The starting design was a helical minibinder of 64 residues, modelled against a bacterial N-acetyltransferase domain-containing protein with its third helix lying across a surface of helix, strands and loops.

Target sequence: MTIEFESAAPEHADELVRVRINAMRESLTRIGRFDPERARERFLGGFTPEHTRFINFQGERVGFVVVKPEGGALKLDHLYIEPEFQRLGIGASVLRSIFSVADEHGLKITVTALRDSDSNQFYLRHGFEYQDESEWDINYIRFPQPLAVSIS

Starting binder sequence: MKKKMTKKEEEELLKKIAELIKNGKLSIEKYIKITRAVAKKFEFSVKTRYALAELQWLLRSQNN

This is the structural model for those sequences.
């Protein structure tokens, strides 16, 4: 599986909103929490182009990921894949790339999932651990793994 | 066992790496080799490790 990352710019805001809304529609509709106008507002209010990267697969923008420094860790703030490209293992490939960078530099990763969403199992399967929770969200953390080669 | 770098030393290292990336003089493999060599002798601050992660992401974005 080969994916490439492409830095976003401020002019991509509307495209990123569309990608996010498309990606979240089915899962959040199932749990009764899909609200596209609120989703647009929250994304734009926190939009950081310098931390935002498109995910390219076979020459197409298939999603995006946002990773930013926060609270002594790397925060995985967004990871969204267009519906027609879901279930191809792209999300897992993106996580492996992020883990590689985090492990290289000894950094923790944190992520928040909506309570009862499918994202919870996705993160648990990929080595994230329960950290704490609030009324609407469950917070997960991944600790950095040892580098592949350690020769004394 | 590892020594901490001063804040000024960390800033100078980051500036040099960023310049090499901008000038196209640093591959991802060479970046990793250099940062690991420095990390064997010195402990980076958390802020510097964030900056190194950002630079690694930037470098990967350039190597389509």
């Amino acid at each position: 599986m080969t994916i490439e990352f492409e830095s976003a710019a401020p002019e991509h805001a509307d495209e990123l909103v569309r990608v996010r809304i498309n990606a979240m529609r089915e899962s959040l509709t199932r749990i009764g929490r899909f609200d596209p106008e609120r989703a647009r507002e929250r994304f734009l209010g926190g939009f950081t182009p310098e931390h935002t990267r498109f995910i390219n697969f076979q020459g197409e923008r298939v999603g995006f990921v946002v990773v930013k420094p926060e609270g002594g860790a790397l925060k995985l703030d967004h990871l969204y894949i267009e519906p027609e490209f879901q279930r191809l293992g792209i999300g897992a490939s993106v996580l492996r790339s992020i883990f590689s960078v985090a492990d290289e530099h000894g950094l923790k990763i944190t992520v928040t999932a909506l309570r009862d969403s499918d994202s919870n199992q996705f993160y648990l399967r990929h080595g994230f651990e329960y950290q704490d929770e609030s009324e609407w969200d469950i917070n997960y953390i991944r600790f950095p793994q040892p580098l592949a080669v350690s020769i004394s | 066992m590892k020594k901490k770098m001063t804040k000024k030393e960390e800033e100078e290292l980051l500036k040099k790496i960023a310049e090499l990336i901008k000038n196209g003089k640093l591959s991802i493999e060479k970046y990793i080799k250099i940062t690991r060599a420095v990390a064997k002798k010195f402990e980076f601050s958390v802020k510097t490790r964030y900056a190194l992660a950002e630079l690694q992401w930037l470098l990967r974005s350039q190597n389509n």

The binder's second helix met the target through Y31, which rested against target H105, and R36, which formed a salt bridge with target E104. On the third helix, binder R49, L52 and Q56 gathered around target H105, while binder Y50 reached the target's P69, G72, A73 and L107. Further along, binder W57 lay against target F5, R53, I98 and V101, and binder R60 hydrogen-bonded to target S97.

All structures were computed, and every effect on binding was judged from a prediction model's assessment of the interface, not measured. Each mutant was built on, and compared with, the working design, meaning the highest-ranked binder up to that point.

## Mutant 1: R36->P

The replacement R36->P removed the binder arginine that lay against target E104 and paired with its charge. The calculation strongly disfavored it, and the starting design was retained. The mutant could not be placed reliably on the target. Proline cannot form a salt bridge and tends to disrupt a helix, so either effect may have contributed.

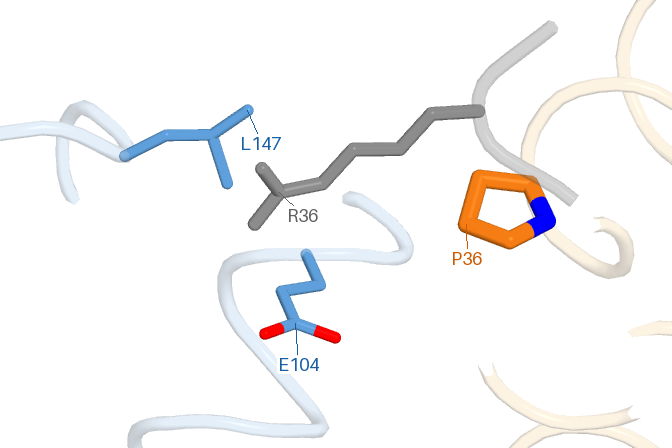
R36->P near target E104 and L147, with the old side chain in gray, the new one in orange and target residues in blue. Throughout, dashed lines are the polar contacts of just the one model drawn; the text goes by what most predictions agree on, which may be fewer bonds.

## Mutant 2: I17->F

In the binder's first helix, I17->F altered a residue with no consistent target contact. This mutant was favored by the calculation and became the working design. F17 also stayed out of the interface, but binder A53 now touched target H105 and binder Y31 ceased to. The larger ring may have adjusted how the binder's helices fitted together, although the contacts did not establish a cause.

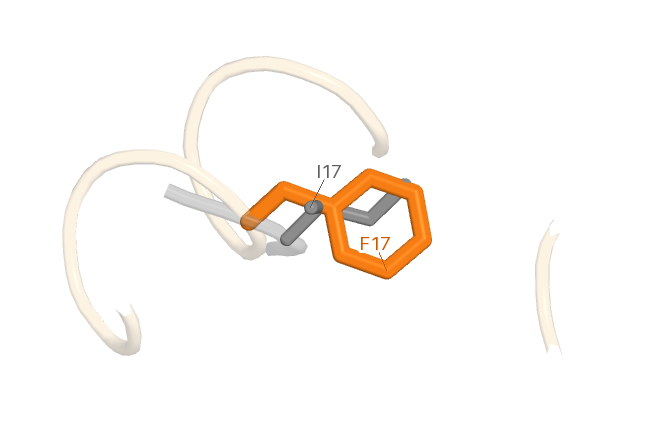
I17->F in the binder, with no target residue near enough to be drawn.

## Mutant 3: R36->W

R36->W put a bulky aromatic residue in place of the binder's charged partner for target E104. It was strongly disfavored and set aside. No dependable arrangement of the complex emerged. Tryptophan fits a helix much more readily than proline does, so the result pointed toward the lost charge pair as a shared cause.

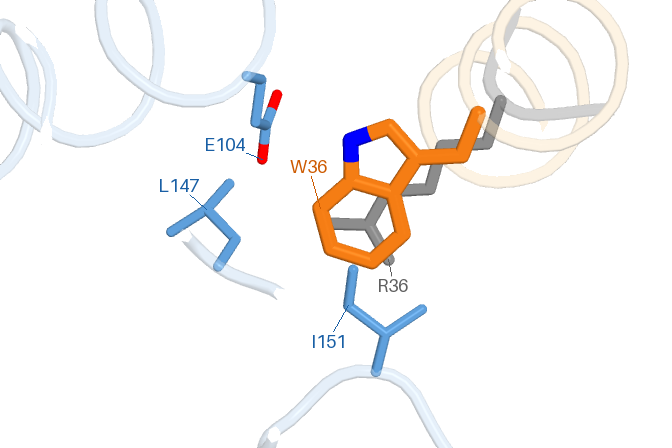
R36->W beside target E104, L147 and I151.

## Mutant 4: R36->Y, R49->M and Q56->R

This mutant combined R36->Y, R49->M and Q56->R. Binder R36 had paired with target E104, binder R49 had hydrogen-bonded to the backbone of target H105 and G106, and binder Q56 had touched target V101 and hydrogen-bonded to target H105. The calculation strongly disfavored the combination, leaving the working design unchanged. The binder's position became uncertain. Several polar interactions were disturbed at once, and no single replacement could be blamed, though losing R36 might have sufficed.

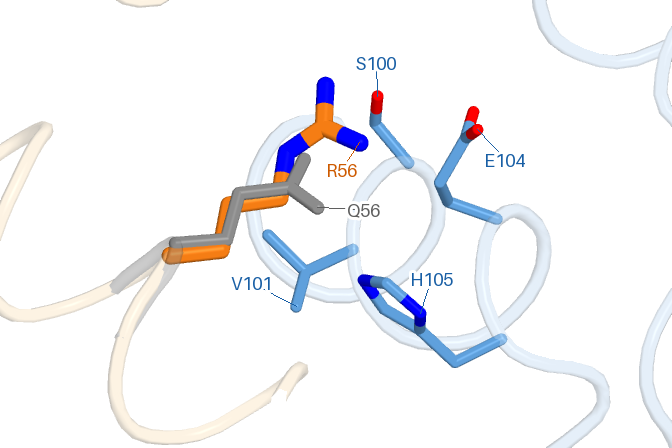
Q56->R with target S100, V101, E104 and H105, shown with the mutant overlaid on the earlier design's pose.

## Mutant 5: L52->Q

Binder L52 rested against target H105, and L52->Q substituted a polar side chain of similar size. Strongly disfavored by the calculation, the mutant was dropped. It had no trustworthy placement from which to read contacts. Leucine probably offered the histidine ring a nonpolar surface that an amide, needing hydrogen-bond partners of its own, could not supply.

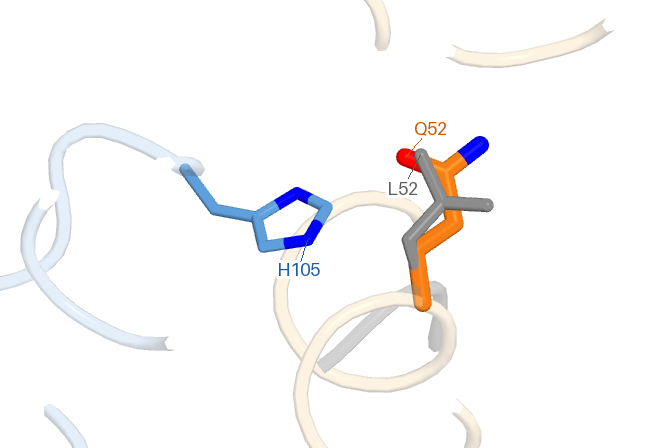
L52->Q next to target H105.

## Mutant 6: W57->M

W57->M exchanged a rigid ring system for a flexible chain at a binder position that touched target F5, R53, V67, S97, I98 and V101. The calculation favored the replacement, and it was carried forward. M57 kept contact with target R53, V67 and V101, and its backbone hydrogen-bonded to that arginine. Since the footprint shrank, the benefit may have come from an easier fit, with methionine adapting to a space that tryptophan crowded.

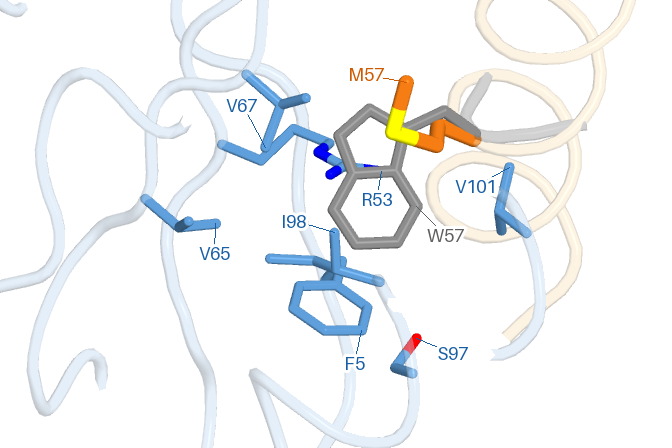
W57->M among target F5, R53, V65, V67, S97, I98 and V101.

## Mutant 7: R36->N

With R36->N, a short, neutral amide took over the binder position that formed the salt bridge to target E104. The mutant was strongly disfavored, so arginine stayed. The prediction did not settle on a binding geometry. Polarity alone was apparently insufficient, as asparagine lacks both the reach and the positive charge of arginine.

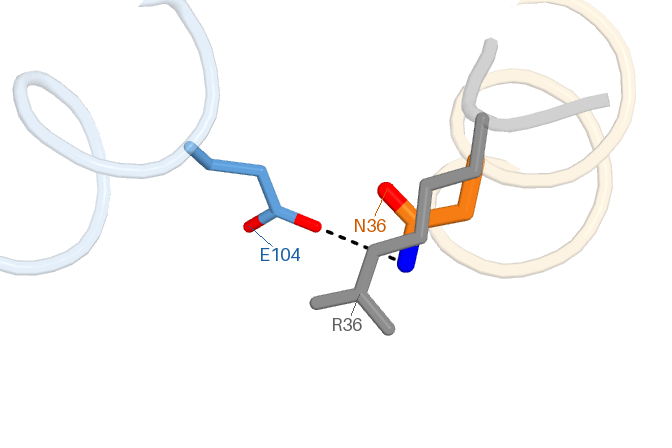
R36->N opposite target E104.

## Mutant 8: Q56->L

Q56->L made a nonpolar residue of the binder glutamine that touched target V101 and hydrogen-bonded to target H105. The calculation was indifferent, and the working design kept Q56. L56 lost the hydrogen bond but lay against target V101 and E104. Binder Y31 now hydrogen-bonded to target H105 and binder I32 reached target E104, while binder R36 and A53 lost some packing. These gains and losses plausibly cancelled.

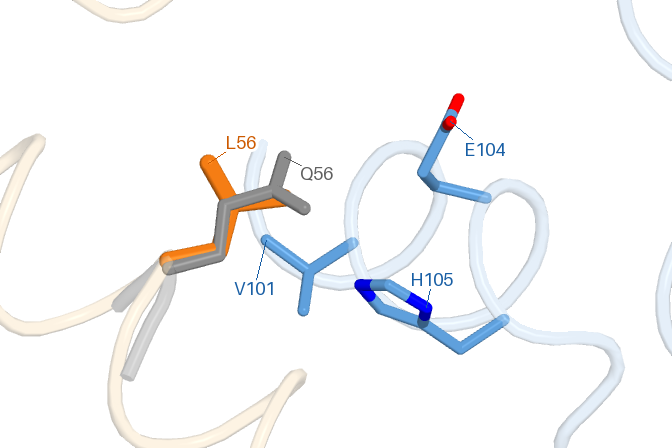
Q56->L with target V101, E104 and H105.

## Mutant 9: S61->N

In the binder's C-terminal tail, S61->N enlarged a residue that sat against target F5. The calculation strongly disfavored this change, and it was not kept. The resulting complex was too uncertain to interpret. One possibility is that only a small side chain let the tail lie close to the target's strand.

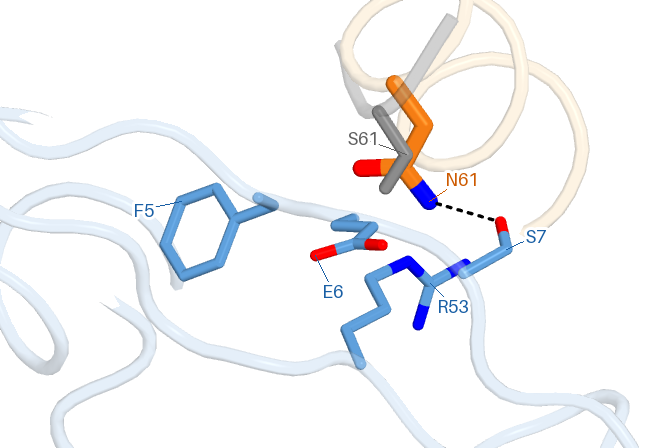
S61->N near target F5, E6, S7 and R53.

## Mutant 10: N64->D

N64->D added a negative charge to the binder's last residue, which only grazed target E4. It too was strongly disfavored, and N64 remained. No reliable docking was obtained. Repulsion from target E4 and E6 was a plausible cause, but so marginal a contact did not readily explain so large an effect.

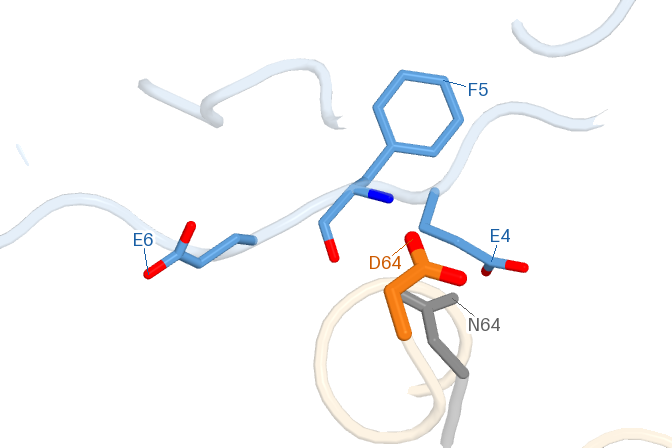
N64->D near target E4, F5 and E6, with the mutant superimposed on the earlier design's pose.

## Mutant 11: Y50->V

Y50->V shortened a binder residue that contacted target P69, G72, A73 and L107 and hydrogen-bonded to the backbone of target G72 and A73. This mutant was strongly favored by the calculation and became the working design. V50 gave up the hydrogen bonds yet still touched target P69, G72 and L107, and binder V46 gained contact with target G72. A compact hydrophobic side chain probably let the helix settle against this largely nonpolar patch more comfortably than tyrosine had.

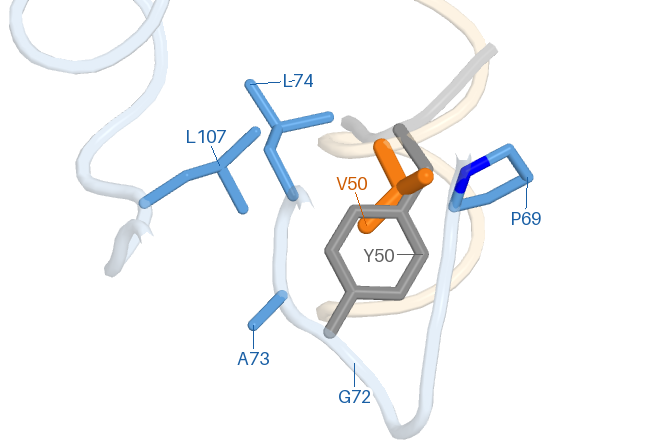
Y50->V against target P69, G72, A73, L74 and L107.

## Mutant 12: Q56->L

Q56->L was next made in the design carrying V50, where binder Q56 still touched target V101 and hydrogen-bonded to target H105. It was neither favored nor disfavored, and was not adopted. L56 retained the contact with target V101, which binder R60 also reached, while binder R36 and A53 again lost packing. Binder Y31 once more supplied a hydrogen bond to target H105, perhaps compensating for the missing amide.

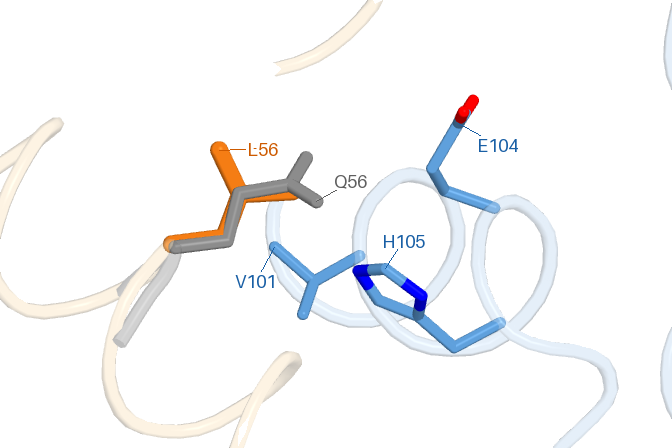
Q56->L beside target V101, E104 and H105.

## Mutant 13: R36->E, L52->V and Q56->I

R36->E reversed the binder charge facing target E104, L52->V shortened a side chain resting on target H105, and Q56->I replaced the amide that met target V101 and H105. Together they were strongly disfavored by the calculation, and none was retained. The model could not position this binder with any certainty. Repulsion between glutamates was a likely contributor, though valine and isoleucine also suit helices less well, and the effects could not be separated.

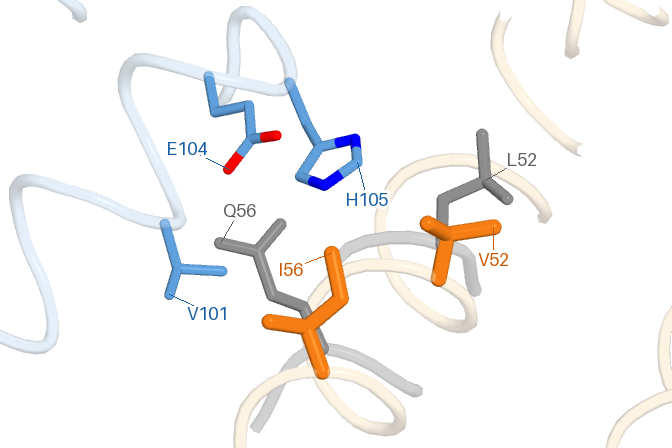
Q56->I and L52->V with target V101, E104 and H105.

## Mutant 14: E54->M

Binder E54 hydrogen-bonded to target H51 and touched target P69 before E54->M removed its charge. The calculation treated the replacement as neutral, so E54 stayed. M54 lay against target H51, V67 and P69; elsewhere, binder V50 reached target A73 and binder Q62 reached target E4. Added packing seemed to offset the lost hydrogen bond.

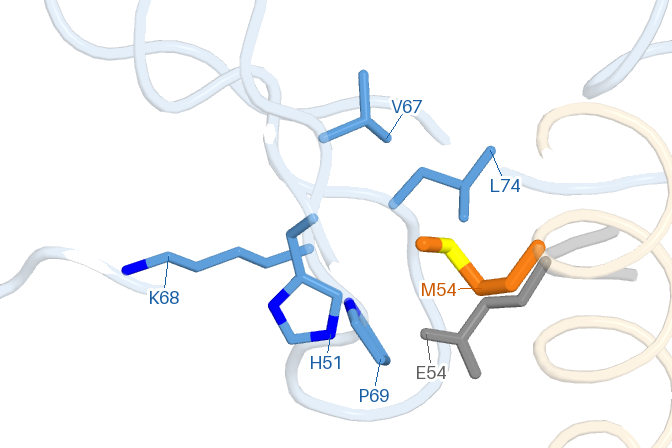
E54->M among target H51, V67, K68, P69 and L74.

## Mutant 15: Q56->H, R60->I and Q62->N

Q56->H, R60->I and Q62->N were introduced together. Binder Q56 had engaged target V101 and H105, binder R60 had hydrogen-bonded to target S97, and the backbone of binder Q62 had paired with that of target F5 and S7. The set was favored by the calculation, and all three replacements entered the working design.

H56 preserved the hydrogen bond to target H105 while touching target V101 and E104. I60 lay against target F5, and N62 kept the backbone pairing and added a hydrogen bond to target S7. Binder S61 also gained a hydrogen bond to target R53, although binder R36 and M57 lost some packing. Nonpolar cover for target F5 and a better-secured tail may explain the result, but no replacement could be credited individually.

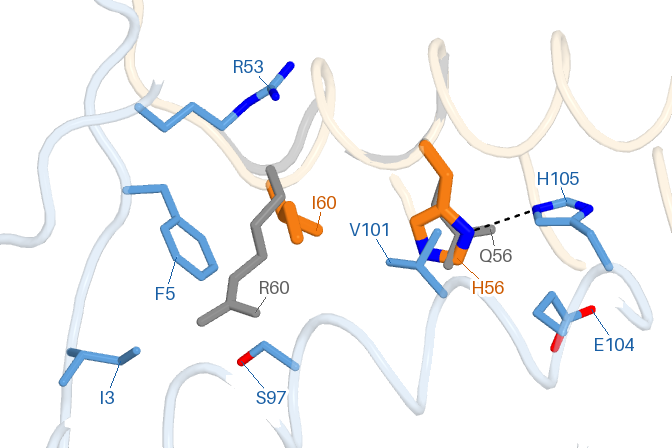
Q56->H and R60->I with target residues including F5, R53, S97, V101, E104 and H105.

## Mutant 16: E54->M, H56->L and L58->V

This mutant carried E54->M, H56->L and L58->V. Binder E54 had contacted target H51 and P69, binder H56 had met target V101, E104 and H105, and binder L58 had merely brushed target R53. The calculation showed no preference, and the working design stood. M54 touched target P69, L56 touched target V101, and V58 remained peripheral. Among other shifts, binder N62 lost its backbone bond to target F5. As in the other mutants bearing L56, binder Y31 hydrogen-bonded to target H105, which may have cushioned the losses.

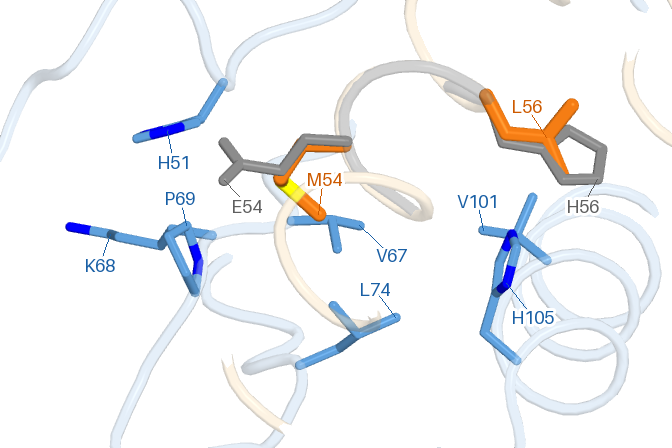
E54->M and H56->L with target residues including H51, V67, P69, V101 and H105.

## Mutant 17: F44->Q

F44->Q placed a polar residue in the loop before the binder's third helix, where phenylalanine had made no persistent target contact. The outcome was neutral in the calculation, and F44 was kept. Q44 likewise did not engage the target, though binder R36 regained packing against target E104. The position appeared to matter little to the modelled interface.

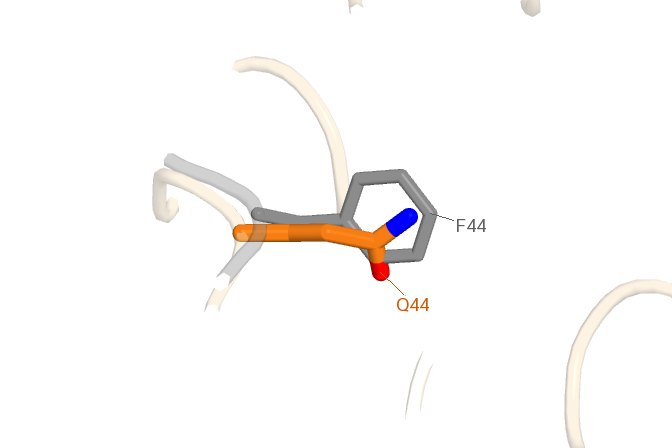
F44->Q in the binder, with no target residue within drawing distance.

## Mutant 18: E54->M

E54->M was then made alone in the current working design, where binder E54 still bonded to target H51 and touched target P69. The calculation neither favored nor disfavored it, and glutamate remained. M54 contacted only target P69, while binder M57 recovered its backbone hydrogen bond to target R53 and its contact with target V67. The bond to target H51 again seemed dispensable.

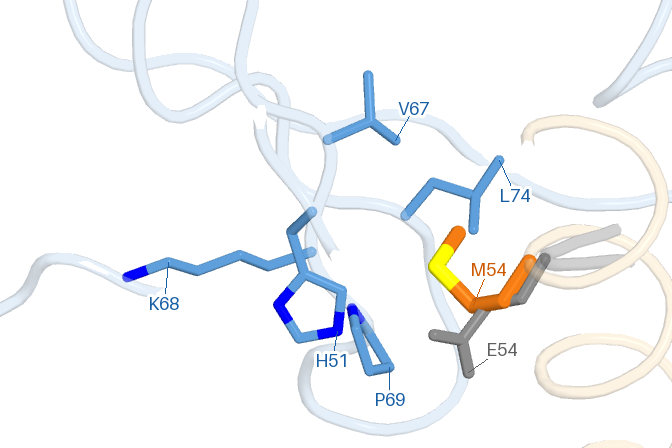
E54->M near target H51, V67, K68, P69 and L74.

## Mutant 19: I60->L

I60->L changed the branching of the binder side chain that rested on target F5. The calculation rated the two about equally, so I60 was retained. L60 still met target F5. Binder R36 and M57 gained contacts, whereas binder S61 left target F5 and binder N62 lost its backbone pairing with target F5 and S7. Either aliphatic residue appeared to serve, with gains along the helices perhaps balancing losses in the tail.

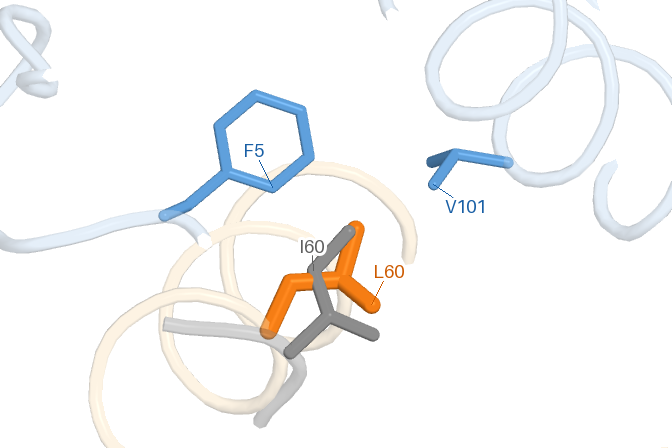
I60->L beside target F5 and V101.

## The final design and the target's preferences

The best design overall was mutant 15, which carried I17->F, Y50->V, Q56->H, W57->M, R60->I and Q62->N. It was strongly favored over the start by the calculation, and its interface was predicted with confidence.

Final binder sequence: MKKKMTKKEEEELLKKFAELIKNGKLSIEKYIKITRAVAKKFEFSVKTRVALAELHMLLISNNN

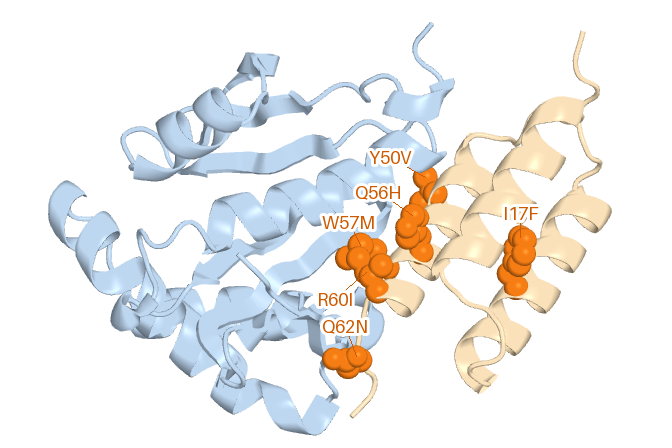
The whole final complex, with the target in pale blue, the binder in pale orange and the side chains that differ from the start as orange spheres.

The predictions favored a binder anchored around target E104 and H105. Binder position 36 called for arginine, presumably for its length and positive charge, and position 52 for a nonpolar residue such as leucine. Binder R49 bonded to the neighboring target backbone, although it was never varied alone. Binder position 56 was more permissive: glutamine or histidine could hydrogen-bond to target H105, and leucine was tolerated, with binder Y31 taking over that role.

Along the rest of the third helix, the predictions preferred moderate hydrophobic side chains to large aromatic ones, with binder V50 against target P69, G72 and L107, and binder M57 against target R53 and V101. Isoleucine or leucine at binder position 60 suited target F5, and position 54 accepted glutamate or methionine. In the favored tail, binder S61 stayed small and binder N62 paired with the target's strand. The changes to avoid, on these predictions, were removing the binder's arginine at 36, making position 52 polar, enlarging position 61 to asparagine, and placing an acidic residue at position 64, near target E4.